The starting design is a 115-residue nanobody set against an SMI1/KNR4 family protein from Erysipelotrichaceae. Nothing here is measured: the structures are computed, and every judgment about binding is inferred from them.

Target sequence: MIEHFDTIYTRNKGATNDDFKNLYAWLRGQNFPSQVVPEDYKTLISESNGGIFLYGEREYQFLALEEVIEYYDLYHFSEFMPFAYPFAMDGCGNFYIFNMRYDDASVYAVCAGDMGWEEDECYFVANSFKECLSQPKHWDE

Starting nanobody: EVQLVESGGGLVQTGDSLRLSCAASGSLTGDFSAAWFRQAPGKQRELVARVTIIGEASYADFAKVRFTISRDTAKQTVYLQMSSLRPEDTAVYYCAVQYDPRAYWGQGTQVTVSS

The two are predicted to dock like this:
């Protein structure tokens, strides 16, 4: 997974099985309609638990699994954008999120200061994590 | 902790140049990513320019020729140099800075371009 990116600016130790166990317990505790994250995302996080990677014009400041849990609370996702799984920030003040209201794990982008599921509150990016990572132009283009 | 202060906006004429600044007041202990956005009355906010953590800039199509984003990591400041300004550039301009992985937003600075 890491070899996909043009630049690895920050790399962390990979997530452990205990880290994933904690994530899944958290998803259950929050009653996420989807209880699974994409397999290619799991592969990446197993190689680096968070970090800053670039592909084309896209910057991914990936959240470590513990930061996903922390940021879900810190940014009030349960109130403003329930079941949006924040997996990275884009370097421009927006989250990349998995739409875990459904088992499709489609990717959206949303401004950290103005979050919501309405059509004018978030932007569809890709149908999958793989598709998201394959796009070289910034999502806001 | 970290606060952003935009400055440099104002009322200018068509064809003028203007330089916006966005300075961080707290400590950013490394490189940072940054962007400028704008929002005109009744329109959605739109990206103008961004600079990545490694210093690479990219621009919206309307900005590619006329605007330049830059950053000074030592001064913790982001700039937007705007030239050949047009009435349609009238908007509130916002900066965003992202540092590991927290994001910070400025309050915005008004740019008004008269014909």

Residues are numbered sequentially along each chain, without an antibody numbering scheme.

The nanobody gathers around a target loop containing G91, C92 and G93. From CDR3, Q98 hydrogen-bonds to that loop's backbone and to target Q61, while P101 rests against target L63 and Y71. In CDR1, D31 and S33 hydrogen-bond to target Y9 and E59, respectively. CDR2 lays T52, I53 and I54 over the patch around target Y9 and L54, and its R50 reaches the backbone of target E57. Framework residues F37, R45, L47 and W105 extend the interface.

Each variant is built on the best design so far, the current lead, and compared with it.

## Variant 1: S33→Y + P101→G

Introduced into the starting design, S33→Y + P101→G produces a large predicted loss in binding. The variant cannot be placed reliably on the target, so only the old contacts offer clues. Binder S33 fits between target E59 and G91, where a tyrosine ring may be too bulky. Glycine at 101 would remove the ring lying against target L63 and Y71 and loosen CDR3. Either mutation could be responsible.

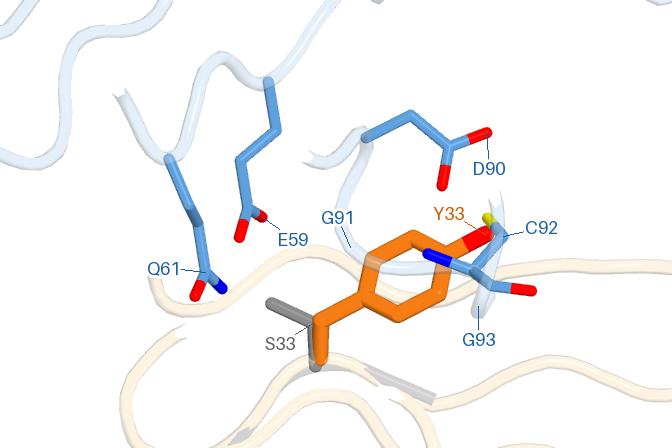
S33→Y laid onto the earlier pose near target E59, Q61 and D90 to G93, with the old side chain gray, the new one orange and target residues blue. The close-ups each come from a single predicted structure, whose polar contacts are dashed; the text goes by what most predictions agree on, which may be fewer bonds.

## Variant 2: I54→S + A103→F

Against the current lead, I54→S + A103→F is predicted to make a far poorer binder. Again, no dependable complex emerges. In CDR2, I54 covers target Y9 and L54, a job for which serine is small and polar. In CDR3, A103 sits close to target M89 and G93, where phenylalanine may not fit. The pair plausibly leaves a gap in one place and crowds another.

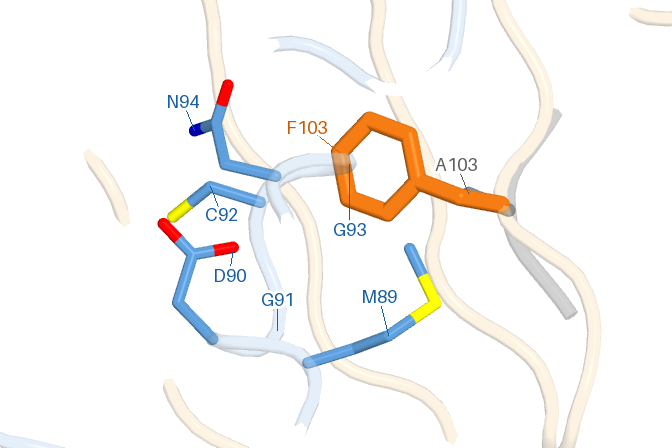
A103→F superimposed on the earlier pose, beside the target stretch from M89 to N94.

## Variant 3: S33→N + I54→F

Introducing S33→N + I54→F is expected to lower binding sharply, and the binding mode becomes uncertain. Both mutations preserve broad chemistry: asparagine can hydrogen-bond, and phenylalanine is hydrophobic. Shape may therefore be the problem. The longer amide might not reproduce serine's bond to target E59, and a flat ring might not settle against target Y9 and L54 as branched isoleucine does.

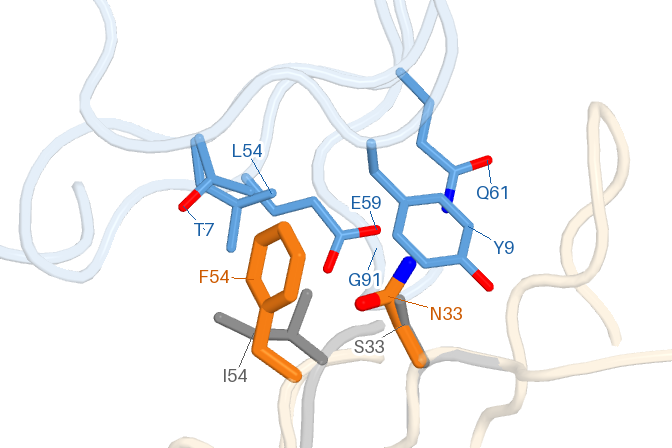
S33→N + I54→F laid onto the earlier pose, with target T7, Y9, L54, E59, Q61 and G91.

## Variant 4: A57→P + D100→Q

In silico, the affinity of A57→P + D100→Q improves over the current lead. The contacts do not explain why. Position 57 in CDR2 makes no lasting target contact with either side chain, and position 100 in CDR3 only grazes target Q61 before and after. Proline may steady its loop, or removing a negative charge may suit this acidic target. Both mutations are carried forward in the new lead.

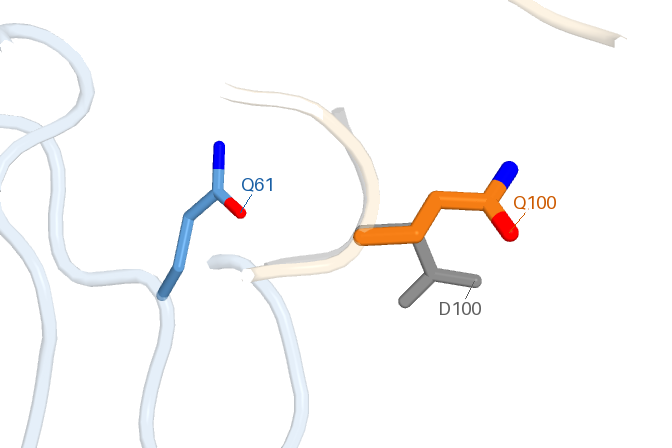
D100→Q beside target Q61.

## Variant 5: R50→L + I53→P

For R50→L + I53→P, predicted binding is much weaker than that of the current lead, and no trustworthy placement is found. Binder R50 hydrogen-bonds to the backbone of target E57 and leans on target C92; leucine cannot supply that bond. Binder I53 contacts target Y9 and E59 and bonds to the latter through its backbone. Proline lacks a backbone NH and restricts the chain, so both mutations threaten the hold of CDR2.

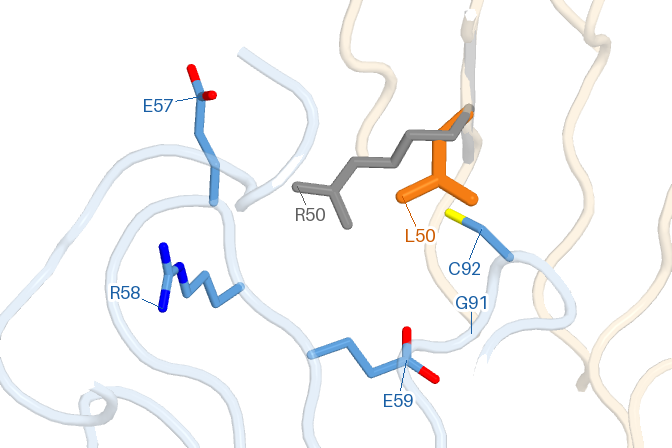
R50→L superimposed on the earlier pose, near target E57, R58, E59, G91 and C92.

## Variant 6: I53→M + Y59→S

Added to the current lead, I53→M + Y59→S produces a loss in modelled binding. Binder M53 keeps the contact with target Y9 and the backbone bond to target E59, but no longer nestles against E59. Flexible methionine may fill this site less well than isoleucine. Binder position 59, in CDR2, only brushes target E141 either way. Elsewhere, binder Q44 meets target Y123, and binder P101 loses target L63 while gaining a backbone bond to target Y71. The added contacts apparently do not compensate.

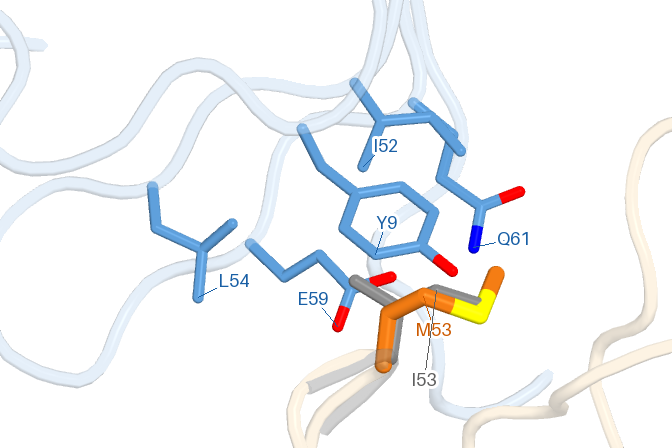
I53→M among target Y9, I52, L54, E59 and Q61.

## Variant 7: D31→M + S33→R

D31→M + S33→R is predicted to leave the nanobody a much poorer binder than the current lead. Its position on the target is unresolved. Methionine cannot replace the hydrogen bond from binder D31 to target Y9. Arginine at 33 might seem a natural partner for target E59, but it is far longer than serine. Every larger residue tried here accompanies a steep loss, which suggests limited room, although each comes with a second mutation.

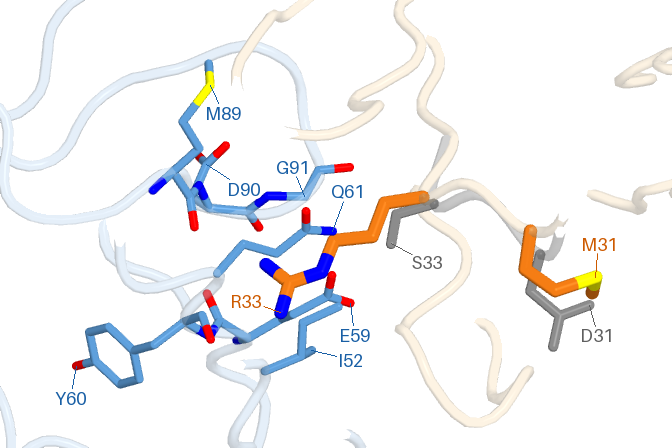
S33→R + D31→M laid onto the earlier pose, with target I52, E59 to Q61 and M89 to G91.

## Variant 8: E56→K + P101→L

Introducing E56→K + P101→L is expected to raise binding substantially. Binder L101 keeps proline's contacts with target L63 and Y71, extends to target Q61 and M89, and forms a backbone hydrogen bond to Y71. Leucine probably fills this largely hydrophobic site more completely, and it also restores a backbone NH. In CDR2, K56 just reaches target G56, where glutamate had no stable contact, and its positive charge may suit the acidic surface.

Binder S58 also settles against target E57. Meanwhile, binder F37 and A103 lose their contacts with target C92 and M89, respectively, and binder K64 approaches the like-charged target K137. The contacts point toward leucine, but the pair shares the credit. Both mutations enter the lead.

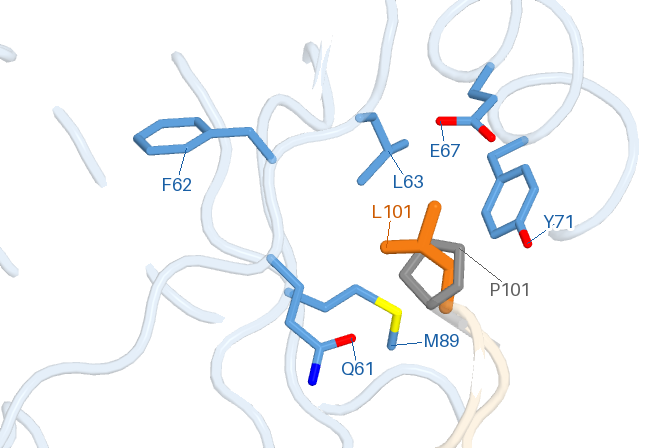
P101→L surrounded by target Q61, F62, L63, E67, Y71 and M89.

## Variant 9: T52→N + I53→V

The computed affinity of T52→N + I53→V declines relative to the current lead. Binder T52 rests against target L54, whereas N52 only skims target L54 and E59. Valine at 53 preserves isoleucine's contacts, and binder R50 gains contact with target H138. The clearest loss is thus at 52, where threonine's methyl group may suit a leucine neighbor better than an amide does. The smaller valine could also contribute.

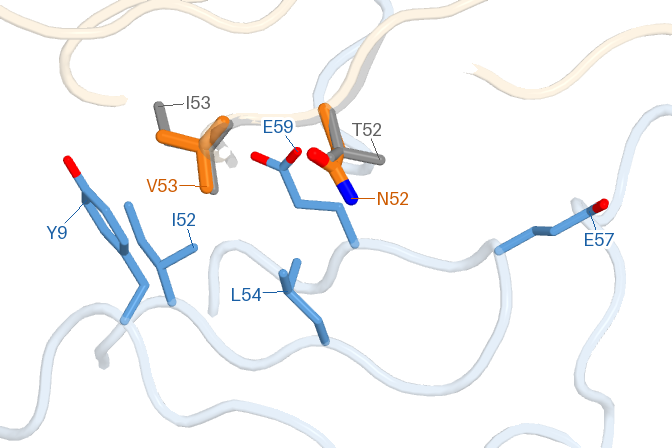
I53→V + T52→N facing target Y9, I52, L54, E57 and E59.

## Variant 10: Q100→R

With Q100→R, predicted binding is on par with that of the current lead. Both side chains make only glancing contact with target Y71. This CDR3 position seems to lie at the margin of the interface, where an added positive charge finds no partner. The lead keeps Q100.

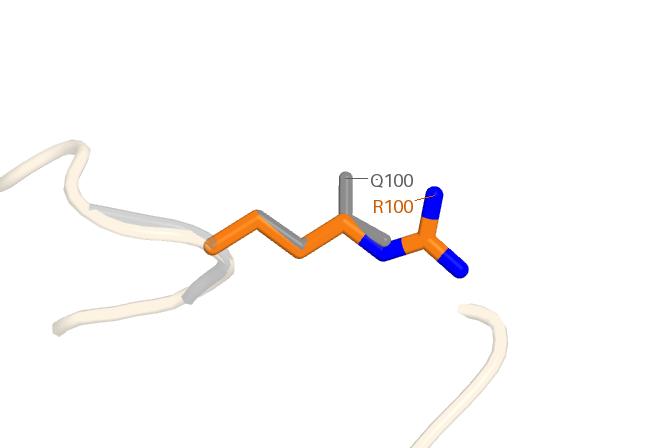
Q100→R, with no target residue close enough to be drawn.

## Variant 11: T52→Q + L101→N

Introduced into the current lead, T52→Q + L101→N produces a large predicted loss in binding, with no reliable docked arrangement. Both mutations put amides against nonpolar surfaces. Binder T52 lies against target L54, and binder L101 sits among target Q61, L63, Y71 and M89. Asparagine is close to leucine in size, but burying it costs hydrogen bonds to water that this site may not repay.

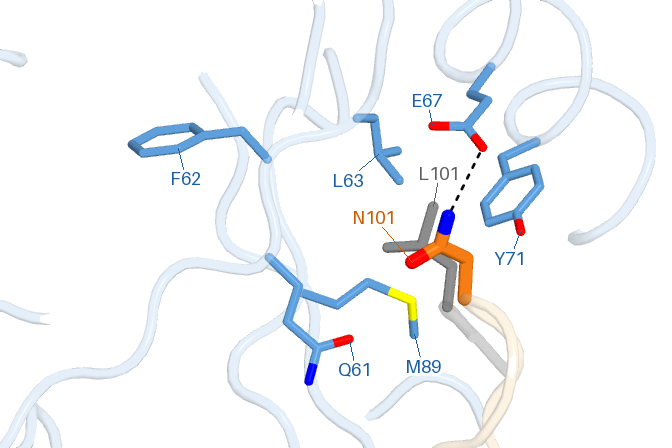
L101→N at the site lined by target Q61, F62, L63, E67, Y71 and M89.

## Variant 12: Y59→L + Q98→R

Against the current lead, Y59→L + Q98→R is predicted to bind far more poorly, and the complex is left in doubt. Binder Y59 has only a faint contact with target E141. Binder Q98, however, hydrogen-bonds to target Q61 and the backbone of target G91, C92 and G93, while lying against target M89. An amide both donates and accepts hydrogen bonds, whereas arginine's longer side chain only donates. That makes position 98 the likelier cause, though it is not tested alone.

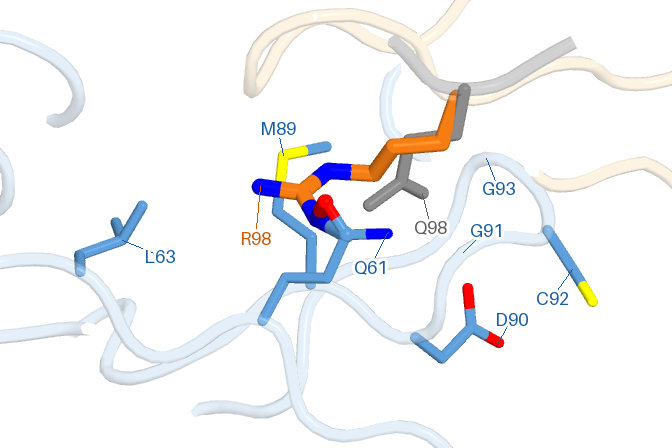
Q98→R with target Q61, L63 and the stretch from M89 to G93.

## Variant 13: A35→I + R102→Y

Introducing A35→I + R102→Y is expected to lower binding greatly. Locally, little changes: CDR1 position 35 still touches target C92, and CDR3 position 102 still grazes target Y71 and Y75. The visible damage is at binder R50, which in the current lead forms a salt bridge with target E59 and a hydrogen bond to target H138. Both disappear, though R50 now leans against H138. Since positions 35 and 50 both contact target C92, the bulkier isoleucine may nudge the arginine aside.

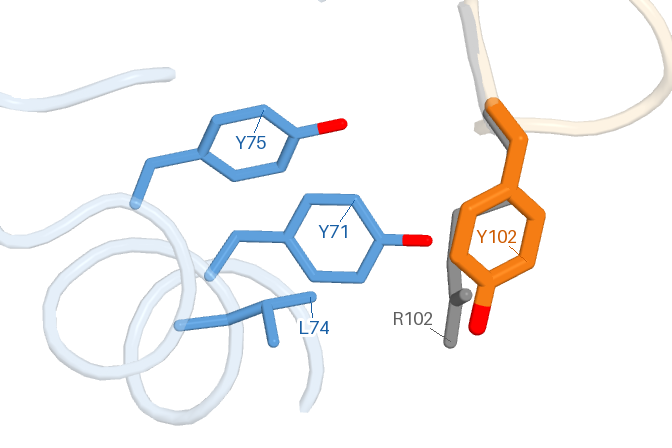
R102→Y near target Y71, L74 and Y75.

## Variant 14: I53→T

In silico, the affinity of I53→T falls far below that of the current lead. Threonine keeps the contact with target Y9 and the backbone bond to target E59, and even adds a hydrogen bond to E59. Yet it loses isoleucine's close fit against that residue, and binder S33 and R50 lose their hydrogen bond and salt bridge to it. S33 bonds instead to the backbone of target G91, and R50 settles against target H138.

This single mutation isolates position 53. The new hydroxyl may compete for target E59, showing how an added hydrogen bond can cost more than it provides.

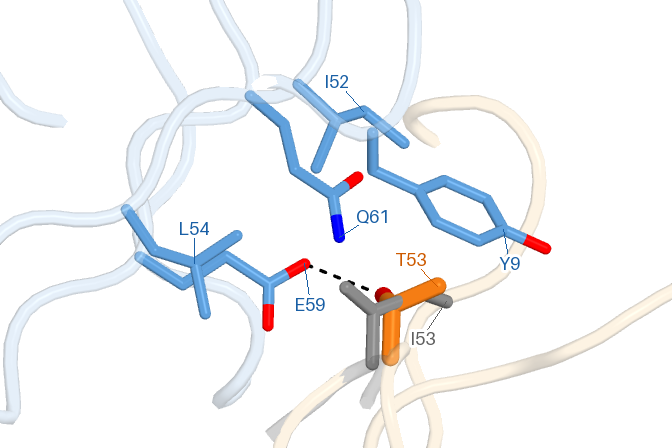
I53→T alongside target Y9, I52, L54, E59 and Q61.

## Variant 15: A34→G + R50→A

For A34→G + R50→A, modelled binding is much weaker than that of the current lead. Alanine at 50 gives up the salt bridge to target E59 and the hydrogen bonds to target H138 and the backbone of target E57 and D90. Only a light touch on target C92 remains. CDR1 position 34 skims target G91 either way, and binder I53 gains contact with target I52. Losing arginine's network is the probable cause, although glycine may also loosen the fold.

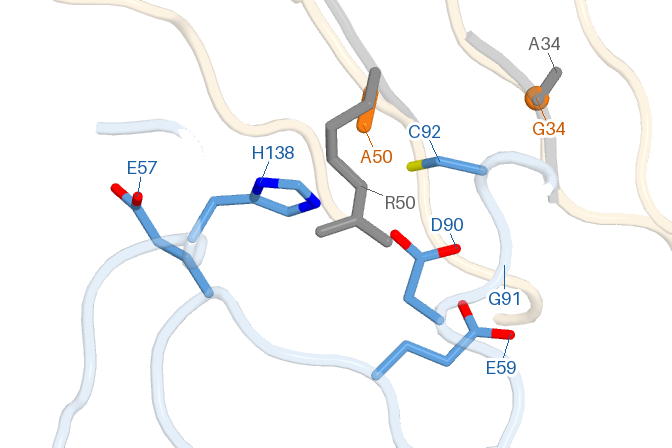
R50→A + A34→G with target E57, E59, D90, G91, C92 and H138.

## Variant 16: L28→I

Added to the current lead, L28→I produces a predicted gain in binding. Neither side chain makes a persistent target contact. Binder R50 gains contact with target H138, but that also happens in poorer variants, so the contacts leave the gain unexplained. Isoleucine may subtly alter how CDR1 is supported. The mutation is carried forward.

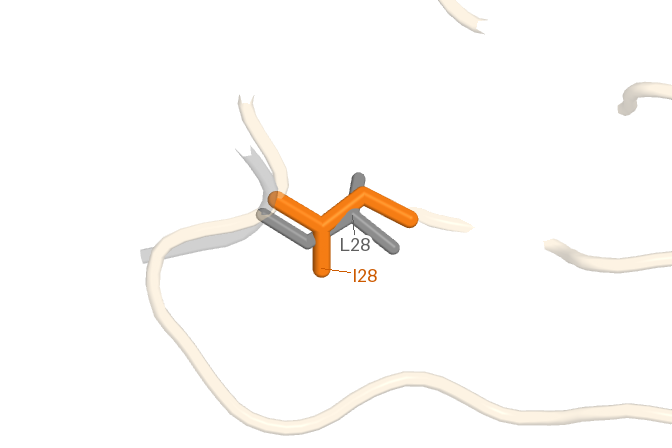
L28→I, with no target residue near enough to appear.

## Variant 17: P57→A + L101→P

P57→A + L101→P is predicted to make a far poorer binder than the current lead. Both mutations restore starting residues. Position 57 stays clear of the target, while P101 retains contact with target Y71 but loses the backbone bond to it and the contacts with target Q61 and M89. The nanobody shifts: D31 no longer lies against target Y9, and R50 loses its salt bridge to target E59 and its bond to the backbone of target D90. Leucine may help seat the whole interface, though an effect of position 57 cannot be excluded.

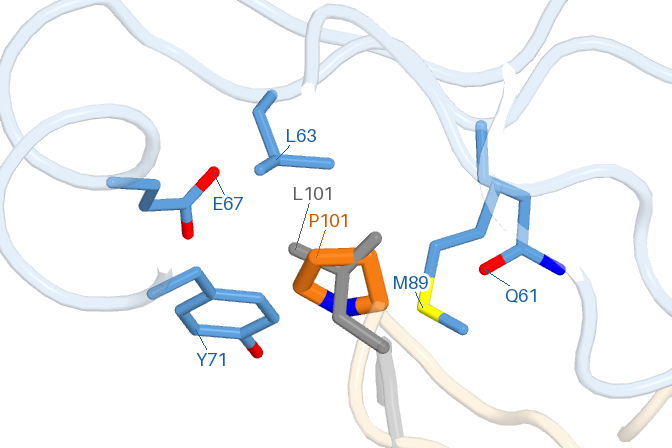
L101→P near target Q61, L63, E67, Y71 and M89.

## The resulting design

The best design overall is variant 16, which carries L28→I + E56→K + A57→P + D100→Q + P101→L. It is predicted to bind far better than the start, and its interface is modelled with confidence. At the edge, binder S58 and Y59 now hydrogen-bond to target E141, and binder D61 forms a salt bridge with target K137.

Final nanobody: EVQLVESGGGLVQTGDSLRLSCAASGSITGDFSAAWFRQAPGKQRELVARVTIIGKPSYADFAKVRFTISRDTAKQTVYLQMSSLRPEDTAVYYCAVQYQLRAYWGQGTQVTVSS

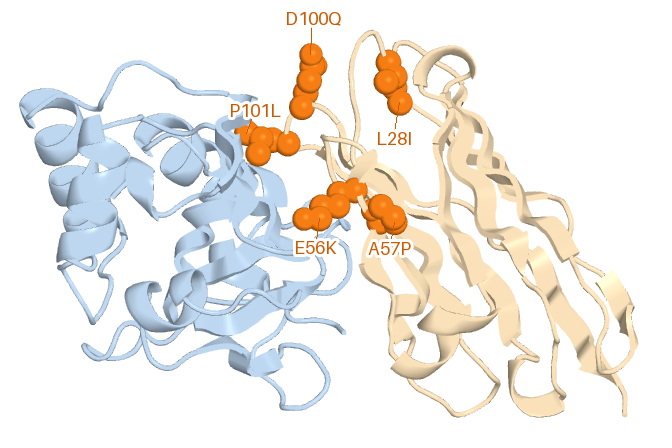
The whole final complex, with the target pale blue, the binder pale orange and side chains that differ from the start as orange spheres.

## What this target wants

The predictions favor a polar core flanked by well-fitted hydrophobic side chains. In the core, they favor glutamine at binder position 98 to bond with the target's G91 to G93 backbone, and arginine at 50 and a small serine at 33 to engage target E59. On one flank, leucine at binder position 101 fills the site formed by target Q61, Y71 and M89. On the other, binder T52, I53 and I54 cover target Y9 and L54 with branched side chains, while binder D31 bonds to Y9.

The same predictions argue against bulk at binder positions 33, 35 and 103, amides at 52 and 101, proline at 101, and removal of the arginine at 50. Most of these lessons come from paired mutations and remain inferences; the firmest is to avoid threonine at 53. Binder position 100 accepts glutamine or arginine alike, and positions 28, 56, 57 and 100 show where the favored changes cluster: at the margins, leaving the network around target E59 and the G91 loop intact.